The target is a DUF86 domain-containing protein from Armatimonadota.

Target sequence: MRPETAAALFDMSRAAERIAEVMYGVTLEGFRSQWIIQSAVERQFEILGEALVRVREFERPIYERIPDAAKIIGLRNIIIHGYDSVDPAILWAIVEDRLGELRALLEALLEEARKQGL

Starting binder: SLAQKKQLFAFLAASDDDDDDEAALAGTEEGFEKFLARNEKFLKRYFINDPEKFAEYKEIFREMWKSQ

The predicted pose of the binder on its target:
Amino acid sequence: MRPETAAALFDMSRAAERIAEVMYGVTLEGFRSQWIIQSAVERQFEILGEALVRVREFERPIYERIPDAAKIIGLRNIIIHGYDSVDPAILWAIVEDRLGELRALLEALLEEARKQGL
Amino acid sequence: SLAQKKQLFAFLAASDDDDDDEAALAGTEEGFEKFLARNEKFLKRYFINDPEKFAEYKEIFREMWKSQ
Repeated sequence: MRPETAAALFDMSRAAERIAEVMYGVTLEGFRSQWIIQSAVERQFEILGEALVRVREFERPIYERIPDAAKIIGLRNIIIHGYDSVDPAILWAIVEDRLGELRALLEALLEEARKQGL
Repeated sequence: SLAQKKQLFAFLAASDDDDDDEAALAGTEEGFEKFLARNEKFLKRYFINDPEKFAEYKEIFREMWKSQ
């Protein structure tokens, strides 16, 4: 694994951990009512998507191991190019549906990097 | 809003560029049925307890799908 790839995976894992922490125990109704949390989650998804683009650029075989990677990058593009803020229901549903699996995979990939001295 | 519906469609439709089977089904009813099936879990969560809203969005998504 290339050092640039390991650094990008670490950035992804940190962003995903921050999202999981701030969303823990948060209902959709609670999320809709808290614009500060929405803004924080949007920023972390943007960071996550940008790092994922770097993984694709540096090591395509590792990128291809990340399920729904295209949707994560697509979300980042919606965030940075949107006229309005992203619908909180979209962000909440992604967290509930996909974030746990992504975090587990990132941890496994980072363990591979550690075994290689990265 | 129409912008939010476009956001949701763009998110649900995102795929890697090299999926040749999905490209062959672009704009088709078979492709739309597969689009719905692969997003079933997300759509159930997003439209929980609101089947009328889901029906409305589904028709809007169908039109967006056909314009590909």

Every structure and outcome here is a computed prediction, and none has been confirmed by experiment.

## Round 1

What happens when the binder has alanine in place of Gln7 and leucine in place of Ala14?

Result: Predicted affinity decreases sharply, and the starting binder remains the working design. Gln7 rests against target Ile78 and hydrogen-bonds to the backbone of target Asp87, a bond alanine's side chain cannot make. Leucine may also crowd target Lys71, where Ala14 fits. The variant has no reliable placement, so both reasons are inferences.

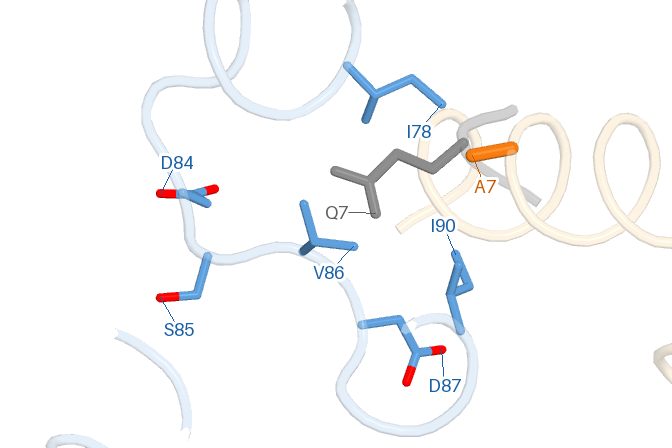
Alanine in place of Gln7 near target Ile78 and Asp87, with the old side chain gray, the new one orange and target residues blue. Throughout, dashed lines are the polar contacts of just the one model drawn; some don't hold up in repeat predictions, and the text doesn't count them.

## Round 2

What about methionine in place of Phe11, aspartate in place of Leu12 and lysine in place of Tyr46?

Result: The predicted loss is large, and the binder's position becomes uncertain. Phe11, in its first helix, lies against target Lys71, Ile90 and Ile94. Tyr46, in its third, covers target Ala89 and Ile90 and hydrogen-bonds to Asp87. Removing both rings while adding charges probably suits this largely nonpolar patch poorly.

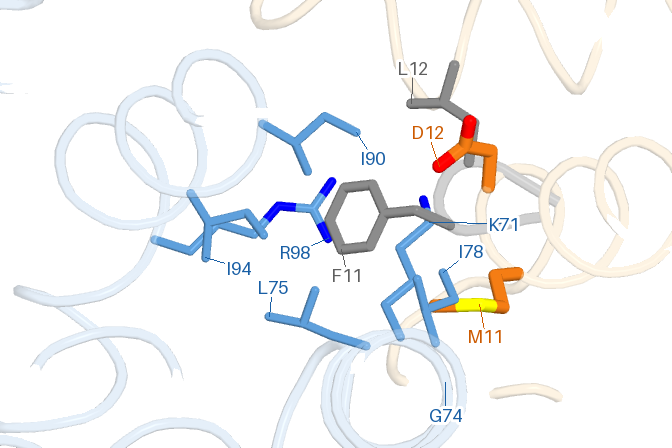
Methionine in place of Phe11 and aspartate in place of Leu12, overlaid on the earlier pose near target Lys71, Ile90 and Ile94.

## Round 3

How does the binder fare with isoleucine in place of Leu8 and threonine in place of Asp16?

Result: The pair is expected to hurt binding. Leu8 contacts target Ile90, and Asp16, in a loop, hydrogen-bonds to target Tyr63. Both replacements branch close to the backbone and may fit these partners less well, though their contacts cannot be established.

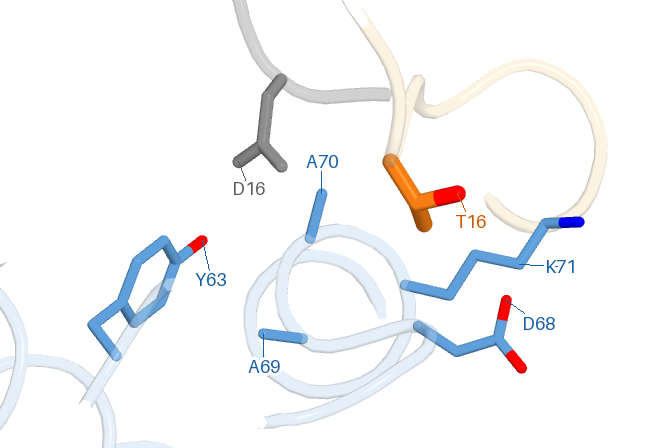
Threonine in place of Asp16, overlaid on the earlier pose near target Tyr63.

## Round 4

What follows from arginine in place of Leu12 and lysine in place of Arg45?

Result: The combination is computed to be strongly unfavorable, with no dependable bound arrangement. Leu12 grazes target Lys71, so arginine there could meet a like charge. Lysine preserves the charge of Arg45 but may not reproduce its packing across target Trp92, Ala93, Glu96 and Asp97.

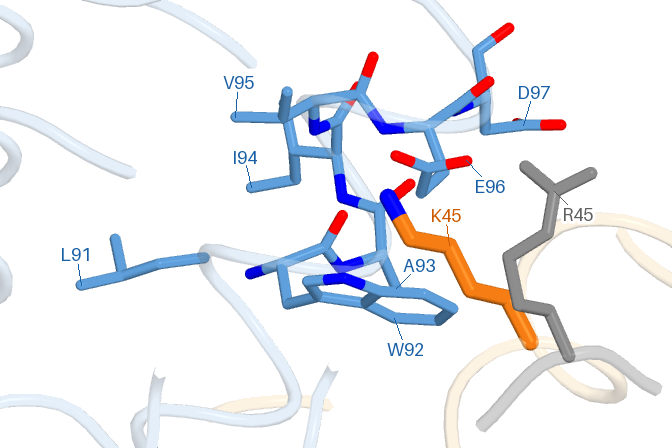
Lysine in place of Arg45, superimposed on the earlier pose near target Trp92, Glu96 and Asp97.

## Round 5

What is the effect of histidine in place of Gln4, threonine in place of Gln7 and phenylalanine in place of Asp16?

Result: Predicted affinity decreases. The new contacts are uncertain, but threonine may be too short to reach the target backbone as Gln7 does, and phenylalanine cannot keep the hydrogen bond to target Tyr63. Gln4 has only a glancing contact with target Asp87 to lose.

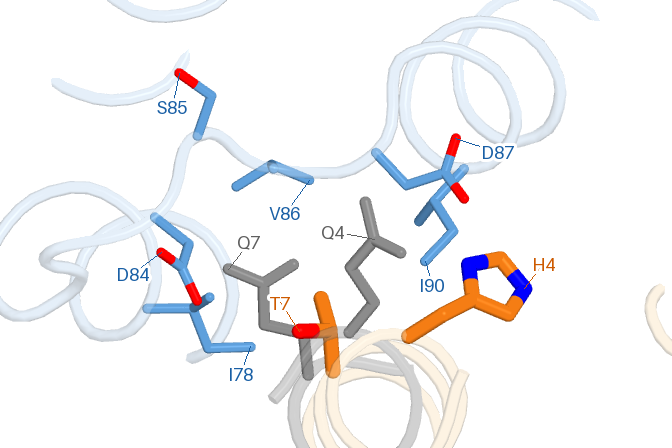
Threonine in place of Gln7 and histidine in place of Gln4, near target Ile78 and Asp87.

## Round 6

What if the binder carries isoleucine in place of Phe11 and tyrosine in place of Phe42?

Result: This is predicted to impair binding, and the binder cannot be placed with confidence. Both phenylalanines press against target Ile90 and Ile94. Isoleucine stays nonpolar and tyrosine stays aromatic, which suggests that the patch is sensitive to shape, to an added hydroxyl, or to both.

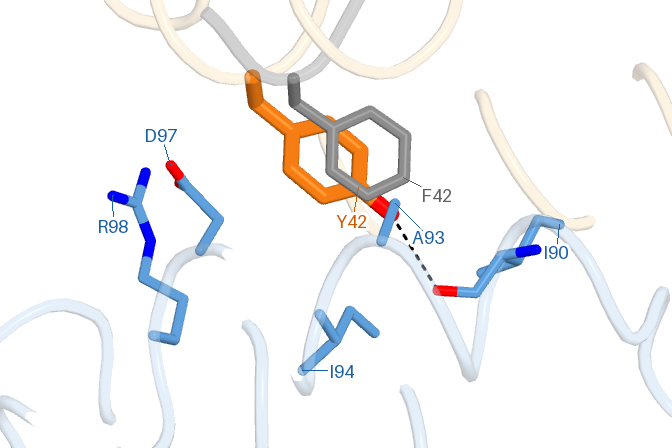
Tyrosine in place of Phe42, near target Ile90, Ala93 and Ile94.

## Round 7

What comes of aspartate in place of Phe11, leucine in place of Asp16 and tyrosine in place of Arg45?

Result: A large predicted loss follows, without a trustworthy model of the complex. Aspartate would put a charge against the target's isoleucines, where shedding water is costly. The other substitutions remove the groups that hydrogen-bond to target Tyr63 and form a salt bridge with target Asp97.

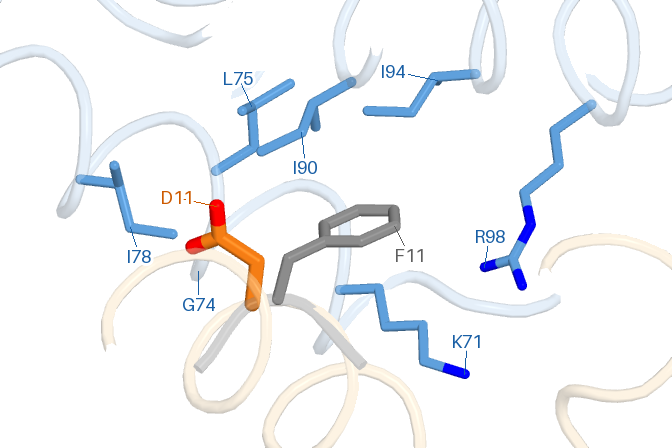
Aspartate in place of Phe11, overlaid on the earlier pose near target Lys71, Ile90 and Ile94.

## Round 8

How about methionine in place of Phe11 and lysine in place of Phe42?

Result: Predicted affinity decreases steeply. Two rings covering target Ile90 and Ile94 give way to flexible chains, one of them charged. Lost hydrophobic packing is a likely cause, although where this variant sits is unclear.

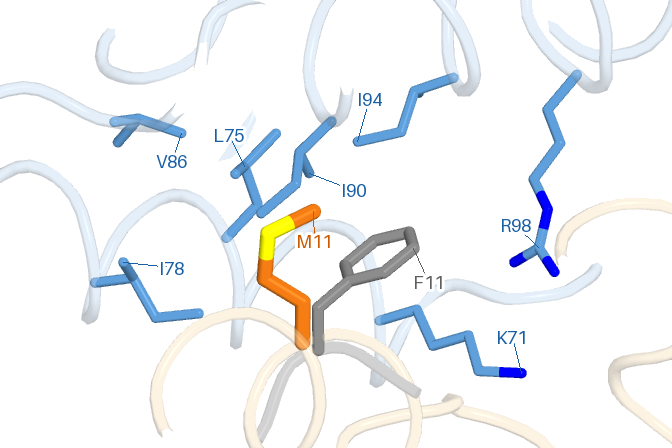
Methionine in place of Phe11, superimposed on the earlier pose near target Leu75, Ile90 and Ile94.

## Round 9

What happens with phenylalanine in place of Ser15, aspartate in place of Asn39 and asparagine in place of Arg45?

Result: Predicted affinity is about the same, and the starting binder is still the working design. Position 39 trades a hydrogen bond to target Lys71 for salt bridges with target Lys71 and Arg98. Position 45 loses its bridge to target Asp97 and keeps only Ala93 as a partner, so these effects may cancel. The new Phe15 merely brushes the target.

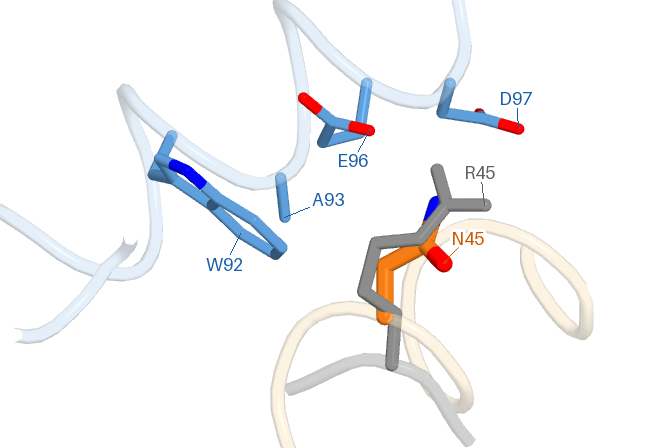
Asparagine in place of Arg45, near target Ala93 and Asp97.

## Round 10

What do tryptophan in place of Leu12, glutamate in place of Asp16 and glycine in place of Phe42 do?

Result: They are expected to hurt binding greatly, and no reliable placement emerges. Glycine removes the ring that meets target Ile90, Ala93 and Ile94, and may loosen the binder's third helix. Extra bulk beside target Lys71 and a longer acid beside target Tyr63 could also contribute.

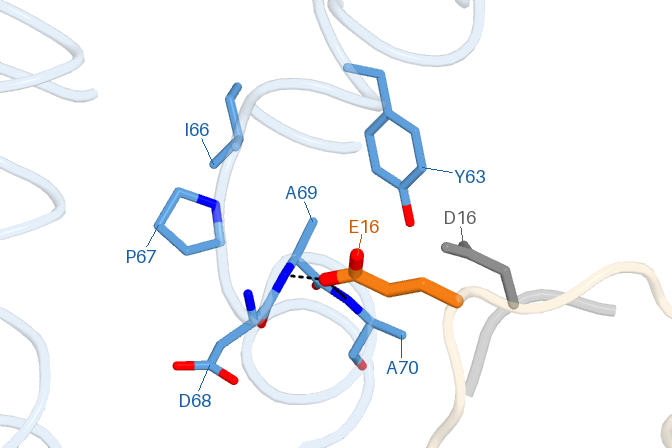
Glutamate in place of Asp16, near target Tyr63.

## Round 11

How does the binder respond to arginine in place of Ala3 and arginine in place of Lys41?

Result: Predicted affinity increases, and this becomes the working design. Ala3 has no lasting contact, whereas Arg3 forms a salt bridge with target Asp84. Lys41 only leans on target Asp97, whereas Arg41 also hydrogen-bonds to its backbone and forms salt bridges with target Asp97 and Glu101. These pairings apparently outweigh the like charge of nearby target Arg98, though neither substitution can be credited alone.

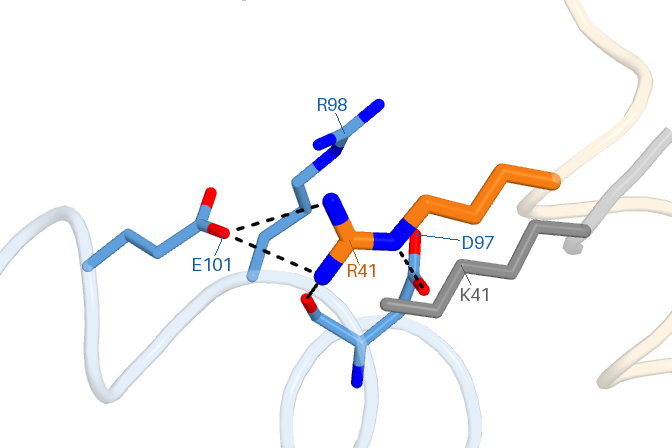
Arginine in place of Lys41, near target Asp97, Arg98 and Glu101.

## Round 12

What about proline in place of Lys5, methionine in place of Ser15 and leucine in place of Ile48?

Result: The predicted gain is large, and all three join the working design. The contacts do not explain its size. Pro5 has no steady partner, Met15 skims target Ala70 just as serine does, and Leu48 gains a faint contact with target Leu28. Elsewhere, binder Tyr46 settles against target Asp87, while binder Asp18 nears the like charge of target Glu64.

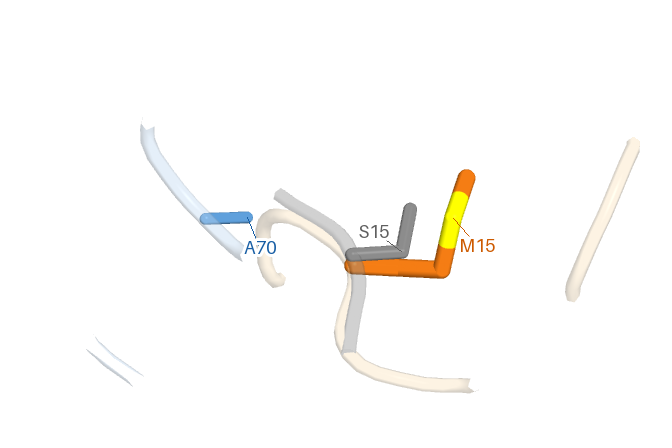
Methionine in place of Ser15, near target Ala70.

## Round 13

What follows from alanine in place of Glu22, lysine in place of Glu40 and leucine in place of Phe61?

Result: The set is predicted to improve binding and is carried forward. None of these positions steadily touches the target, so the effect is probably indirect. The backbones of binder Leu12 and Ala14 gain hydrogen bonds to target Lys71, and binder Leu48 sits more firmly on target Leu28. Binder Asp18 loses both a salt bridge with target Arg60 and its closeness to target Glu64.

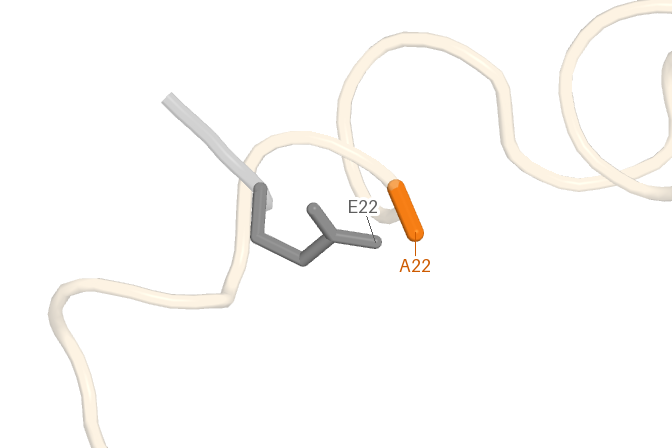
Alanine in place of Glu22, with no target residue near enough to draw.

## Round 14

What is the effect of histidine in place of Gln7 and tyrosine in place of Arg41?

Result: The pair is computed to be highly unfavorable. His7 stays against target Ile78 but lacks glutamine's hydrogen bonds to the backbone of target Ser85 and Asp87. Tyr41 hardly reaches target Asp97, and arginine's salt bridges and hydrogen bond disappear. Packing alone seems a poor replacement for these polar links.

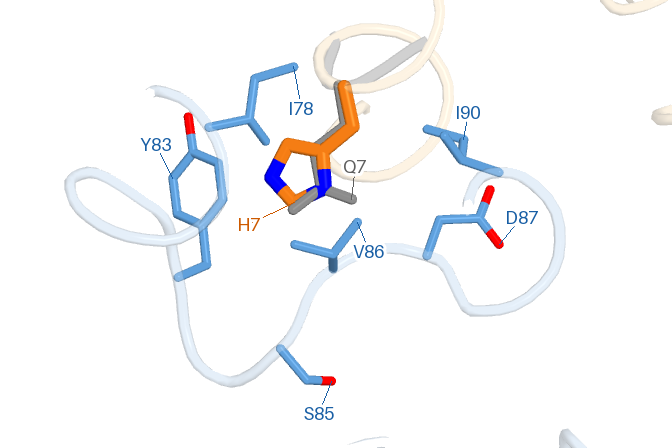
Histidine in place of Gln7, near target Ile78, Ser85 and Asp87.

## Round 15

What comes of lysine in place of Ala26, alanine in place of Lys34 and lysine in place of Ala37?

Result: Predicted binding is essentially unchanged, and the working design stays as it is. These positions have no persistent target contact before or after, which may explain their tolerance.

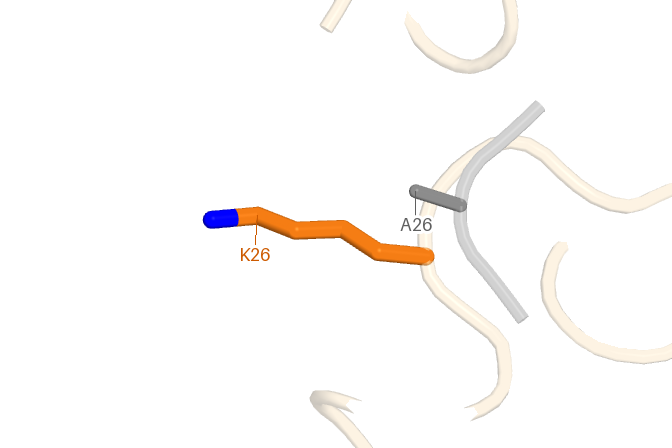
Lysine in place of Ala26, with no target residue close enough to show.

## Round 16

What if the binder has histidine in place of Gln7, leucine in place of Arg41 and isoleucine in place of Leu48?

Result: Predicted affinity decreases greatly. His7 again misses the target backbone, and uncharged Leu41 cannot bridge to target Asp97 or Glu101. Position 48 shifts from target Leu28 to Trp92, while binder Leu12, Ala14 and Asn39 lose their hydrogen bonds to target Lys71. Any of these changes could contribute.

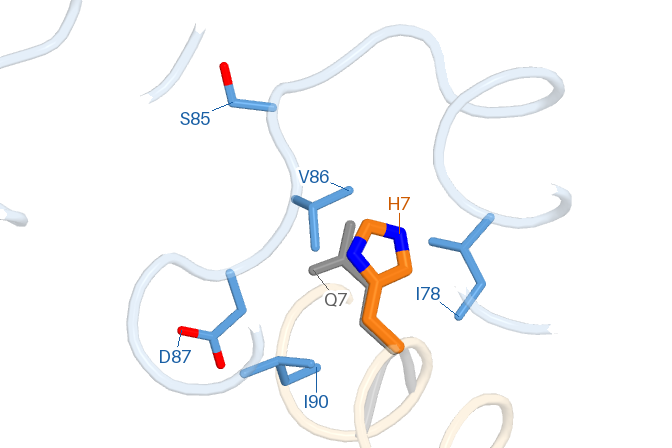
Histidine in place of Gln7, beside target Ile78, Ser85 and Asp87.

## Round 17

How does the binder fare with leucine in place of Pro5, aspartate in place of Ala22 and lysine in place of Arg41?

Result: There is a predicted loss. Lys41 keeps the salt bridge to target Asp97 but lacks the backbone hydrogen bond and the bridge to target Glu101, suggesting that arginine's reach and broad tip matter beyond charge. Positions 5 and 22 make no steady contact but could act indirectly, and binder Ala14 loses its bond to target Lys71.

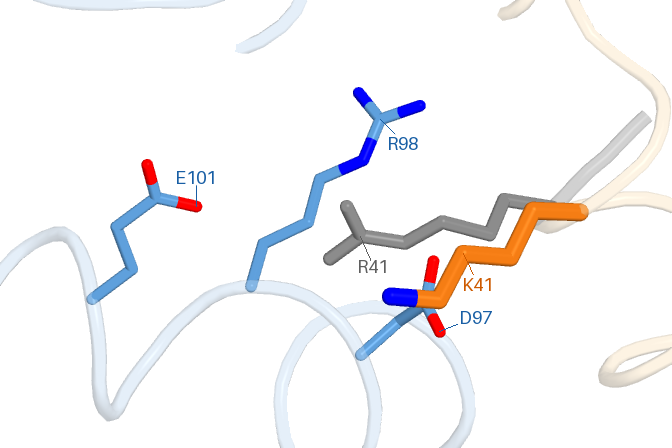
Lysine in place of Arg41, near target Asp97, Arg98 and Glu101.

## Round 18

What do phenylalanine in place of Arg41 and phenylalanine in place of Tyr46 do?

Result: They are predicted to impair binding severely. Phe41 only grazes target Asp97 and forms no salt bridges. Phe46 still covers target Ala89 and Ile90 but has no hydroxyl to bond to target Asp87. The missing polar links probably matter, as may the packing lost between binder Phe42 and target Ile90, and between binder Leu48 and target Leu28.

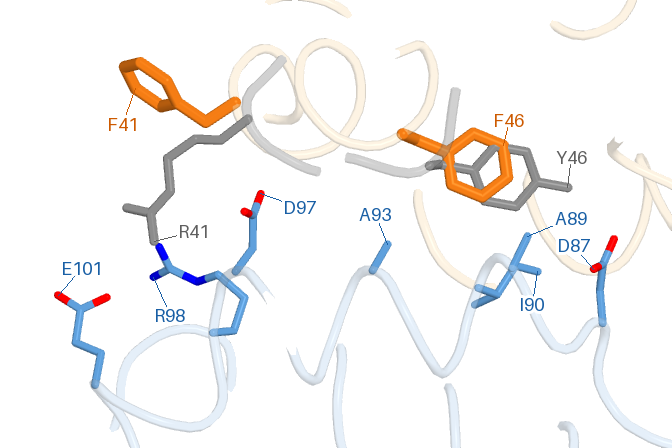
Phenylalanine in place of both Tyr46 and Arg41, near target Asp87, Ile90, Asp97 and Glu101.

## Round 19

What happens with lysine in place of Ala10 and lysine in place of Leu48?

Result: Predicted affinity holds roughly steady, and neither substitution is kept. Position 10 still rests on target Ile78 and position 48 on target Leu28, perhaps because lysine's hydrocarbon stem can supply the contact while its charge stays in water.

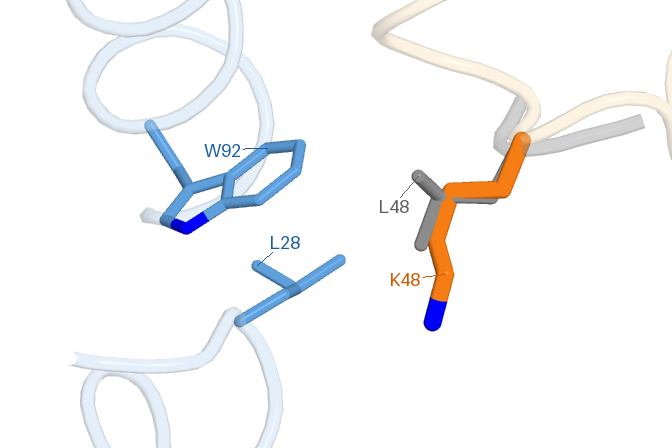
Lysine in place of Leu48, near target Leu28 and Trp92.

## What does this target want from a binder?

The best design combines rounds 11, 12 and 13, for a large predicted gain over the start: SLRQPKQLFAFLAAMDDDDDDAAALAGTEEGFEKFLARNKRFLKRYFLNDPEKFAEYKEILREMWKSQ

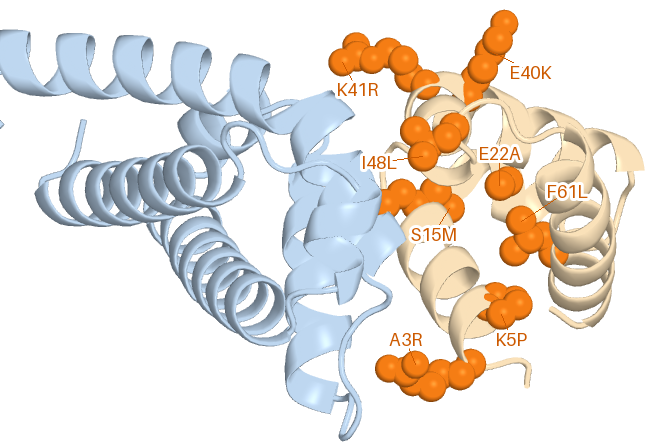
The whole final complex, with the target pale blue, the binder pale orange and side chains that differ from the start as orange spheres.

The predictions favor a nonpolar center, with binder Leu8, Phe11, Phe42 and Tyr46 covering the target surface around Ile90 and Ile94. Around it they favor well-placed hydrogen bonds: glutamine at binder position 7 for the backbone of target Ser85 and Asp87, tyrosine at 46 for target Asp87, and aspartate at 16 for target Tyr63. Target Lys71 pairs with binder Asn39 and the binder backbone at 12 and 14. Arginine at binder positions 3 and 41 suits the target's acids, Asp84 for the first and Asp97 and Glu101 for the second.

Binder positions 10 and 48 appear to accept lysine, and Arg45 can be replaced in at least one combination. The predictions argue against replacing the central rings, Leu12 or Asp16, or giving up the polar reach of Gln7 and Arg41. Because every round changes several residues, each preference for a single position remains an inference.